Biochemist: An arginine on a loop, right beside a leucine, marks this site on a DUF2849 domain-containing protein from Alphaproteobacteria. We have a ranked series of variants of a 70-residue minibinder against it.

The target reads: MSTPLNMISANDLRTGLNVYFSQEGEATTWHTDAAKASVYAEDTVEAAFALAKKDMDQNVVVDCVIVPVDENHTPLTTREKIRAGGPSTAYGAQ

The starting binder reads: MSLEEYMYLISFLRKLKRQLKKNPKLTKEQKRIIKDFLRDIYRMASMEDSKDSYELRRLAREVMKILDAN

Co-folded model of the target and the binder:
């Protein structure tokens, strides 16, 4: 697949850990495991981001960001790889 | 605390502060969890006398003020 894929990341309010957005039926959830995250094309990610922002508006998570990824759910840029890859909490490159 | 832990916590508290200034509405449980977290990191940072420990303590106090005001 040559089309860019995206996930949505944030920090869990309760733990501060890097977490990824997932739509599971009608429910929204957040997982530390990137493999469980929902993946979106460029033209669908904004609608999903609006859903993630509802959780951010309720302070369930902090600082939602759209993250371009490959088919293995790995961030495509070095800065985003560092954010994601740490221990799950590595912010040193920001 | 390690350099990695300081950098993570400083970054997180900056993001948290920015978000709470825009939307400070928290449930009682969310507020309790964050206050406990801030108290713990303030205590740990207070055991050190470094630039990062001062910045982390400053950020913890600033977020606590937002919580106390709302």
């Amino acid at each position: 697949m040559s089309t860019p894929l995206n996930m949505i990341s944030a920090n869990d309010l309760r733990t501060g850990l890097n977490v990824y957005f997932s739509q599971e039926g009608e429910a929204t959830t957040w997982h530390t495991d990137a493999a469980k995250a929902s993946v979106y094309a460029e033209d669908t990610v904004e609608a999903a981001f609006a859903l993630a922002k509802k959780d951010m508006d309720q302070n369930v998570v902090v600082d939602c960001v759209i993250v371009p990824v490959d088919e293995n759910h790995t961030p495509l840029t070095t800065r985003e790889k560092i954010r994601a890859g740490g221990p799950s909490t590595a912010y040193g490159a920001q | 605390m390690s350099l990695e832990e300081y950098m993570y916590l400083i970054s997180f508290l900056r993001k948290l502060k920015r978000q709470l200034k825009k939307n400070p509405k928290l449930t009682k449980e969310q507020k309790r969890i964050i206050k406990d977290f801030l108290r713990d990191i303030y205590r740990m940072a207070s055991m050190e006398d470094s630039k990062d420990s001062y910045e982390l303590r400053r950020l913890a106090r600033e977020v606590m003020k937002i919580l106390d005001a709302n």

Structural biologist: All structures and binding changes here are computed rather than measured, reflecting how a model judges each variant's interface.

Biochemist: In round one, is Gln19 to Met a better, worse or equivalent binder?

Structural biologist: A far worse binder, by prediction. In the binder's first helix, Gln19 hydrogen-bonds to target Asn59 and the backbone of Met56, Val61 and Asp63. With methionine, the model finds no reliable placement, plausibly because that side chain cannot donate hydrogen bonds. The start remains the running best.

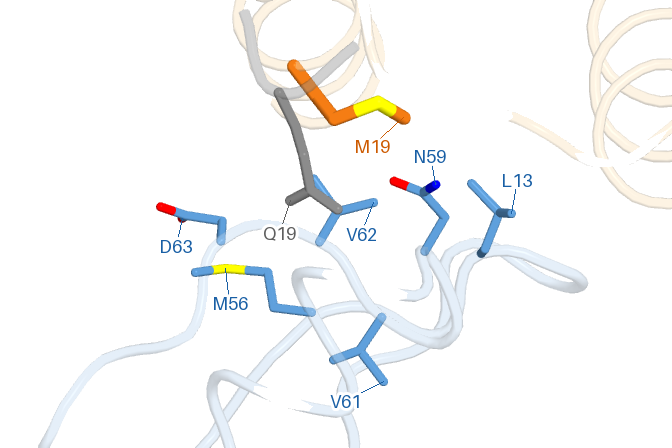
Gln19 to Met, with the old side chain gray, the new orange, and target residues including Met56, Asn59 and Val61 blue. Throughout, dashed lines are the polar contacts of just the one model drawn; a bond that most other predictions lack is treated as absent in the text.

Biochemist: How do you rate Ser11 to Asn?

Structural biologist: Most likely neutral, the model says, so serine stays. Neither polar side chain makes lasting contact with the target from this first-helix position.

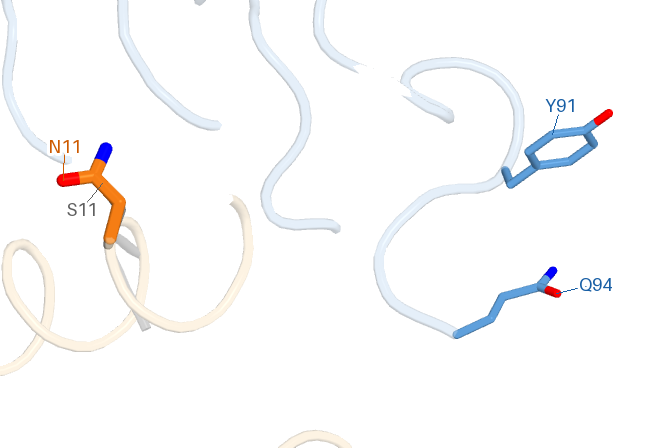
Ser11 to Asn, with target Tyr91 and Gln94.

Biochemist: Is binding worse or better with Tyr8 to Thr?

Structural biologist: Far worse, as predicted binding goes. Tyr8, in the first helix, hydrogen-bonds to the backbone of target Gly16. The threonine variant has no dependable bound structure, so its contacts cannot tell us why. Tyrosine stays.

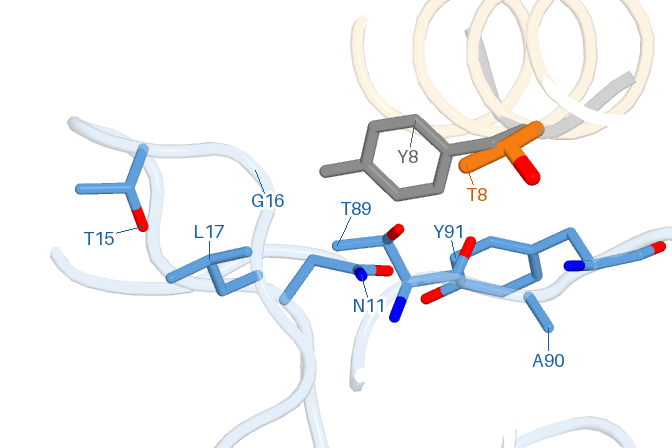
Tyr8 to Thr, overlaid on the earlier pose, with target Asn11, Gly16 and Tyr91.

Biochemist: With Glu4 to Gln and Leu26 to Arg together, does the binder become less sticky?

Structural biologist: Yes, much less sticky in the prediction, and both are dropped. Glu4, in the first helix, has no regular partner, while Leu26, in the following loop, rests against target Asn59. The variant cannot be placed with confidence. I suspect the arginine, being at the interface, but the pair doesn't isolate it.

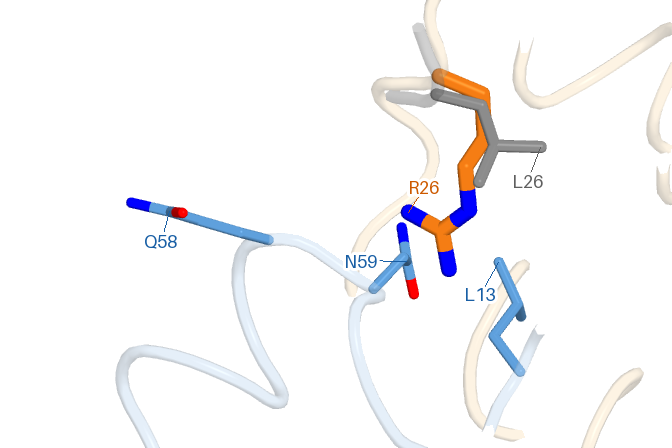
Leu26 to Arg, overlaid on the earlier pose, with target Leu13, Gln58 and Asn59.

Biochemist: Would Phe37 to Asn make the binder better?

Structural biologist: Probably, yes; predicted binding improves, making this the running best. Phe37, in the second helix, has no consistent hold on the target. Asparagine hydrogen-bonds to the backbone of target Arg14 and lies against Tyr91. A small amide seems to suit that backbone, even though binder Gln30 loses its bond to target Gln58.

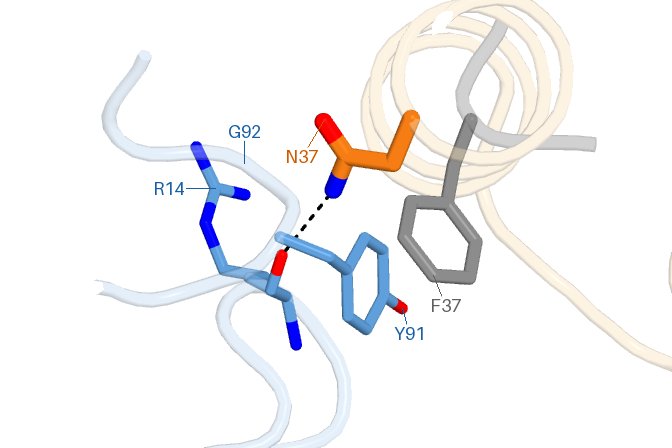
Phe37 to Asn, with target Arg14, Tyr91 and Gly92.

Biochemist: Give me a call on Lys15 to Ala: keep, cut or indifferent?

Structural biologist: Cut; modelled binding worsens. From the first helix, Lys15 forms a salt bridge with target Asp63 and a hydrogen bond with Asn11. Alanine still touches Asp63 but makes neither bond. Those bonds apparently outweigh any repulsion from the target's nearby Arg83.

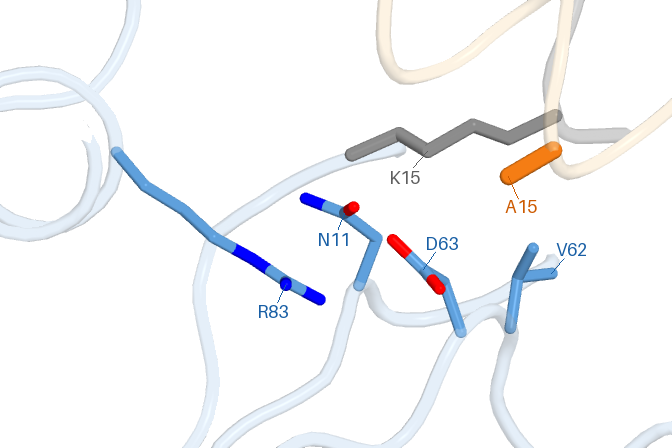
Lys15 to Ala, with target Asn11, Asp63 and Arg83.

Biochemist: Does Leu26 to Tyr give a better, worse or equivalent binder?

Structural biologist: A worse one, the model predicts, so leucine stays. Both side chains lean on target Asn59, and binder Gln30 even gains contacts with target Gln58 and Asn59. The ring may sit awkwardly in the loop, but the contacts don't explain the drop.

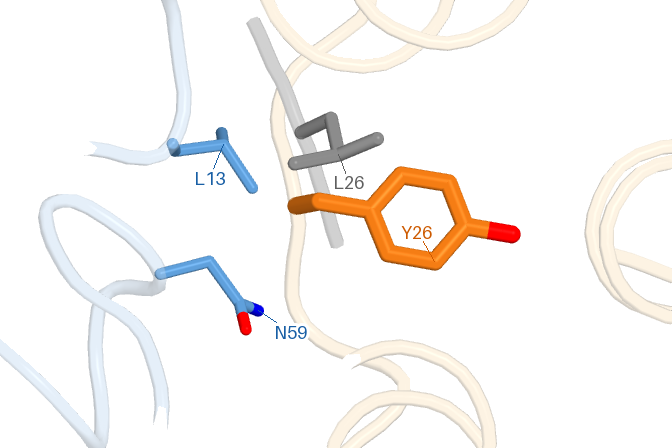
Leu26 to Tyr, with target Leu13 and Asn59.

Biochemist: Rate Glu29 to Asp as a mutation.

Structural biologist: Neutral, most likely, by prediction, and not adopted. Glu29, in the second helix, forms a salt bridge with target Arg14, which the shorter aspartate only grazes. That suggests this particular bridge contributes little.

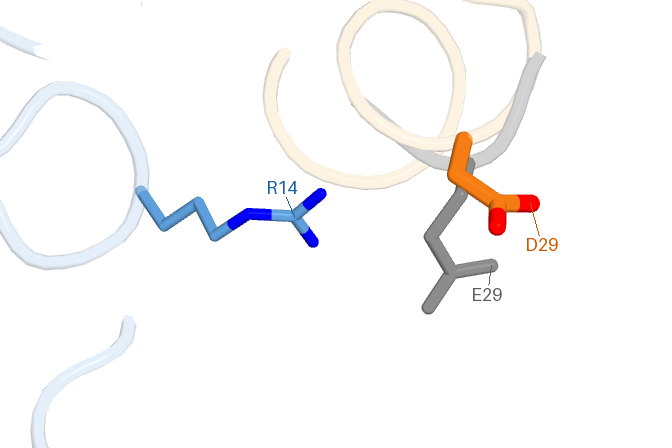
Glu29 to Asp, with target Arg14.

Biochemist: Is binding worse or better with Ile33 to Asp plus Asp52 to Glu?

Structural biologist: Better in the model, and both join the running best. Ile33, in the second helix, lies against target Arg14; aspartate preserves that contact and adds a salt bridge. Binder Asn37 also gains a bond to the backbone of target Thr15, though some contacts elsewhere lapse. Position 52, in the third helix, has no stable target partner either way. Charge pairing with Arg14 is the likelier cause, but the mutations aren't separated.

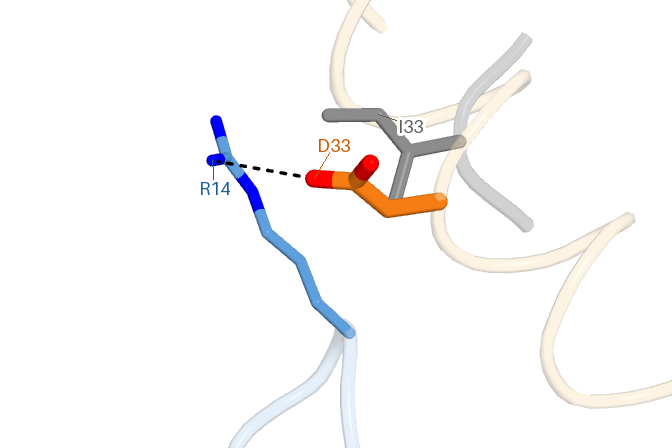
Ile33 to Asp, with target Arg14.

Biochemist: Does Leu16 to Tyr make the binder less sticky?

Structural biologist: Yes, it is predicted to be far less sticky, so leucine stays. Leu16, in the first helix, sits against target Leu13. Tyrosine does too, adding a bond to that residue's backbone and contact with target Val62. However, binder Tyr8 loses its bond to target Asn18, and binder Lys15 approaches the target's positive Arg79. Perhaps the larger ring nudges the helix out of position.

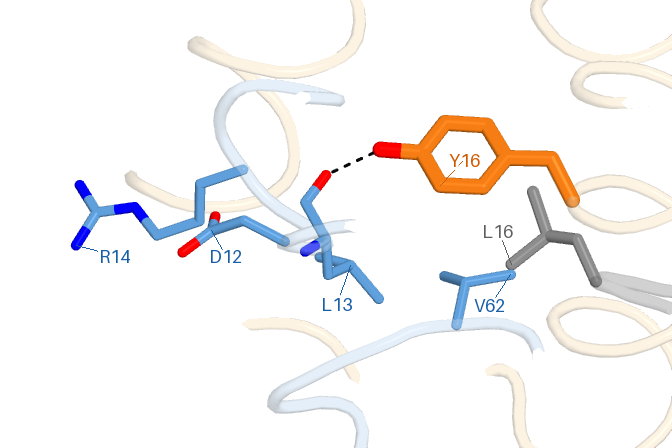
Leu16 to Tyr, with target Leu13 and Val62.

Biochemist: Would Tyr8 to Phe improve the binder?

Structural biologist: Probably not; it looks far worse in the prediction and is dropped. Here Tyr8 hydrogen-bonds to target Asn11 and the backbone of Gly16 and Asn18. Phenylalanine, lacking the hydroxyl, lies against target Pro87 and Ala90 instead. A wholly nonpolar ring may favor a different, poorer seating.

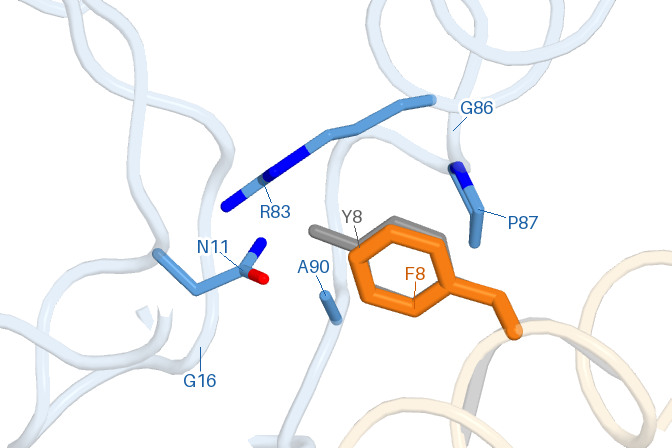
Tyr8 to Phe, with the old binder overlaid on the new pose, and target Asn11, Gly16, Pro87 and Ala90.

Biochemist: Your call on Glu4 to Asp: keep, cut or indifferent?

Structural biologist: Indifferent; computed binding is flat, and the running best stands. Neither acid engages the target consistently from this end of the first helix.

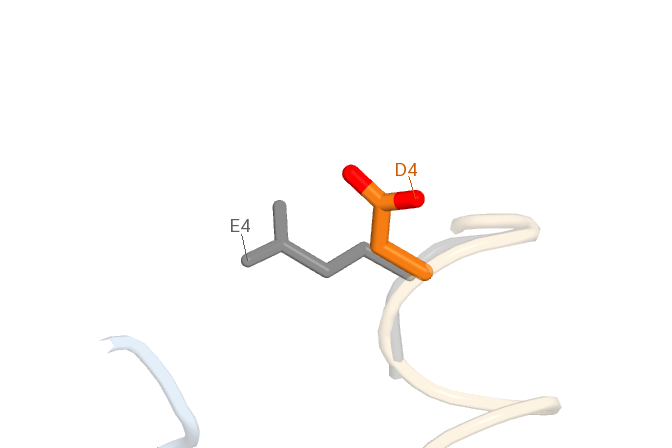
Glu4 to Asp, with the old binder overlaid on the new pose and no target residue near enough to draw.

Biochemist: Evaluate Ile34 to Phe: better, worse or equivalent?

Structural biologist: A far worse binder is predicted, so it is dropped. Ile34, in the second helix, meets target Leu13, as does phenylalanine. Contacts shift elsewhere: binder Phe12 now reaches Leu13 too, and binder Asn37 loses its bond to target Thr15. My inference is that the ring crowds this hydrophobic patch.

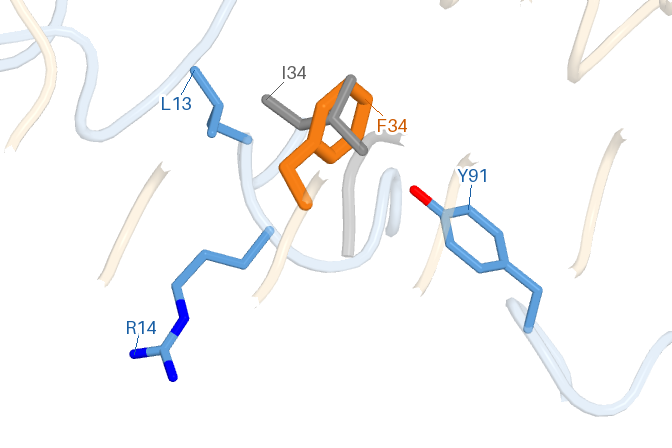
Ile34 to Phe, with target Leu13, Arg14 and Tyr91.

Biochemist: How do you rate Ile34 to Val?

Structural biologist: Most likely beneficial, the model says, and it becomes the running best. Valine, one carbon smaller, still meets target Leu13. Binder Gln19 regains its bond to the backbone of target Asp63, and binder Gln30 regains target Leu13 and Gln58, although the bond to target Thr15 goes. The smaller side chain may let its neighbors settle closer.

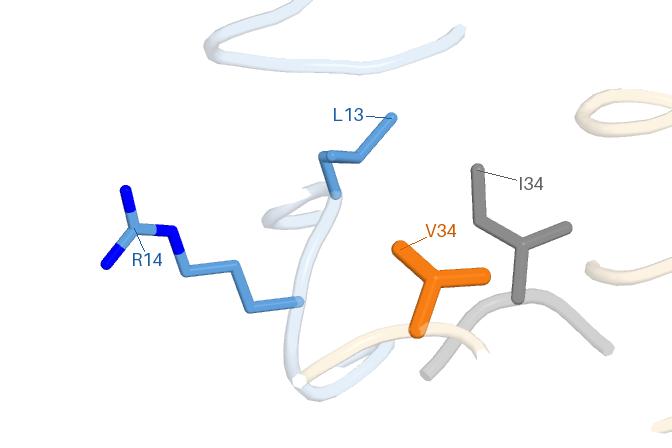
Ile34 to Val, with target Leu13 and Arg14.

Biochemist: This round pairs Lys15 to Ala with Glu29 to Ser. Worse or better?

Structural biologist: Neither; predicted binding is unchanged, and the pair isn't carried forward. Alanine again gives up the bonds to target Asp63 and Asn11, while shedding a positive charge near Arg79 and Arg83. Serine hydrogen-bonds to target Arg14, which Glu29 by now only brushes. That may offset the lysine's loss, but the background also differs from the earlier alanine round.

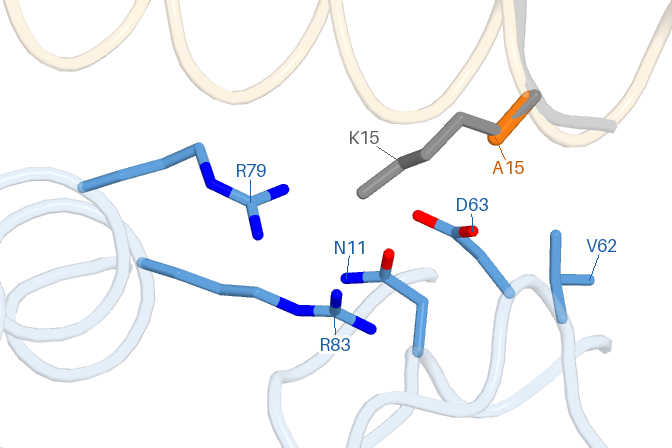
Lys15 to Ala, with target Asn11, Asp63, Arg79 and Arg83.

Biochemist: With Gln19 to His and Val34 to Leu, does the binder become less sticky?

Structural biologist: No, it is expected to be about equally sticky, and the running best stands. Histidine retains hydrogen bonds to target Asn59 and the Met56 backbone, losing those to Val61 and Asp63. Leucine still meets target Leu13. Histidine's ability to donate hydrogen bonds may distinguish it from methionine, though the paired mutations could mask each other.

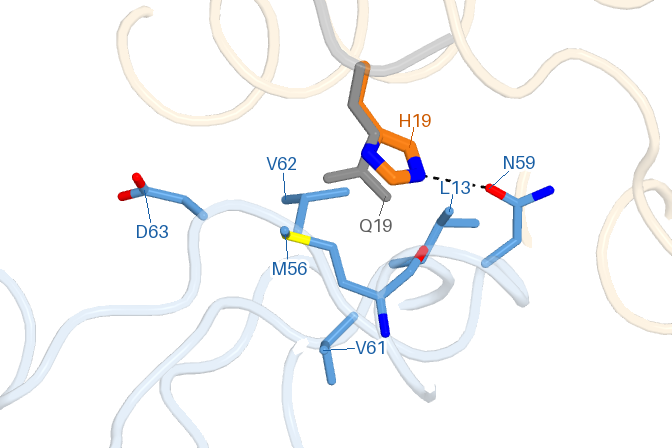
Gln19 to His, with target Met56, Asn59 and Val62.

Biochemist: Would Tyr8 to Asn make the binder better?

Structural biologist: Probably not; it looks unchanged in the model, so tyrosine stays. Asparagine gives up the bonds to target Asn11, Gly16 and Asn18 and merely skims Gly86 and Pro87, while binder Asn37 picks up target Thr15. So tyrosine's bonds seem dispensable in this background. The contacts don't explain why asparagine fares so differently from threonine and phenylalanine.

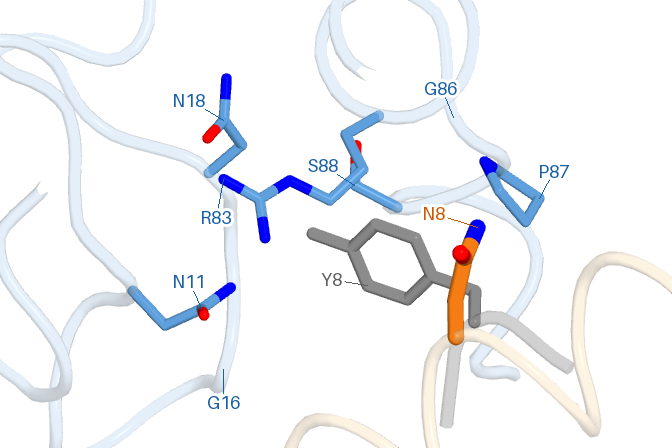
Tyr8 to Asn, with target Asn11, Gly16, Asn18, Gly86 and Pro87.

Biochemist: Keep, cut or indifferent for Gln30 to Thr?

Structural biologist: Indifferent; predicted binding is flat, and glutamine stays. From the second helix, Gln30 touches target Leu13 and hydrogen-bonds to the backbone of Gln58 and Asn59. Threonine rests on target Arg14 instead. Either that compensates or the old bonds add little.

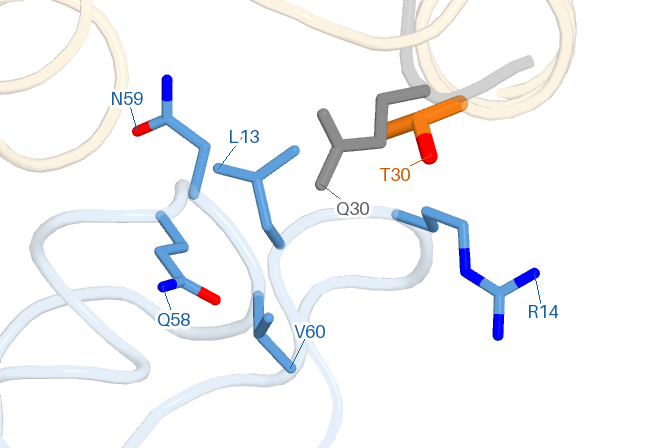
Gln30 to Thr, with target Leu13, Arg14, Gln58 and Asn59.

Biochemist: Evaluate Asp68 to Glu: better, worse or equivalent?

Structural biologist: Equivalent, by prediction, so aspartate stays. Neither acid makes a lasting target contact from the third helix.

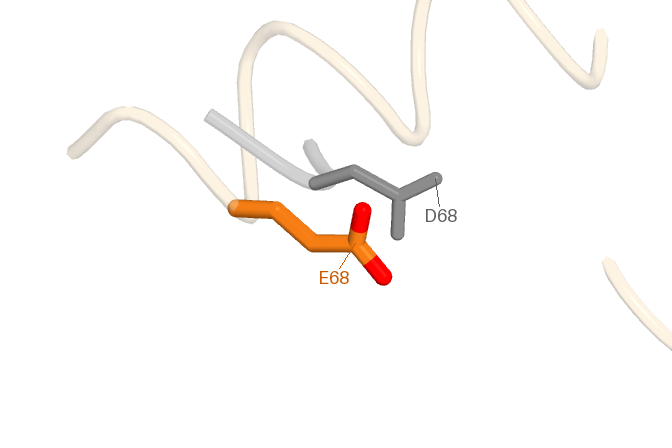
Asp68 to Glu, with no target residue near enough to draw.

Biochemist: Which design comes out best overall?

Structural biologist: The one carrying Phe37 to Asn, Ile33 to Asp, Asp52 to Glu and Ile34 to Val. It is predicted to bind far better than the start, with a confidently modelled interface.

Its sequence is: MSLEEYMYLISFLRKLKRQLKKNPKLTKEQKRDVKDNLRDIYRMASMEDSKESYELRRLAREVMKILDAN

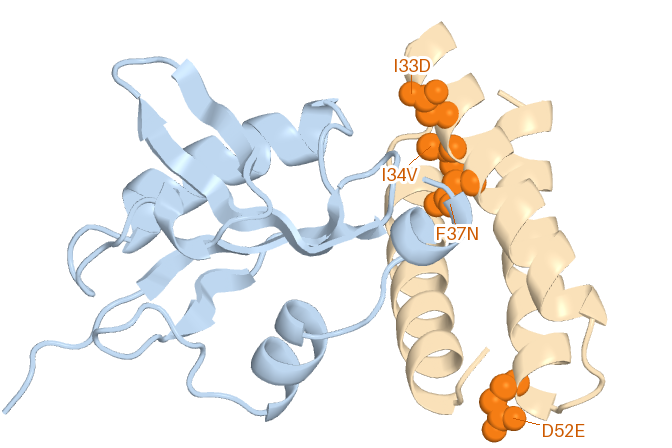
The final complex, with the target pale blue, the binder pale orange and side chains differing from the start as orange spheres.

Biochemist: So what does this target want from a binder?

Structural biologist: The predictions favor polar contacts around a small hydrophobic center, supplied by the binder's first two helices and their connecting loop. Around target Leu13 they favor modest aliphatic side chains: binder Leu16, Leu26 and Val34. Avoid aromatic rings there, even when they add contacts.

They also favor a hydrogen-bonding side chain at binder position 19, glutamine or possibly histidine, but not methionine. Binder Lys15 suits target Asp63, though its loss is tolerated alongside Ser29. At position 8, tyrosine is the best-supported choice; asparagine is tolerated in the best design, while threonine and phenylalanine fare badly in earlier ones.

Near target Arg14, the predictions prefer asparagine to phenylalanine at binder position 37, although its contacts don't persist in the final model. They probably favor an acid at 33 too, opposite the arginine's charge, though that evidence comes from a paired mutation. Conservative changes at binder positions 4, 11 and 68 offer no predicted gain.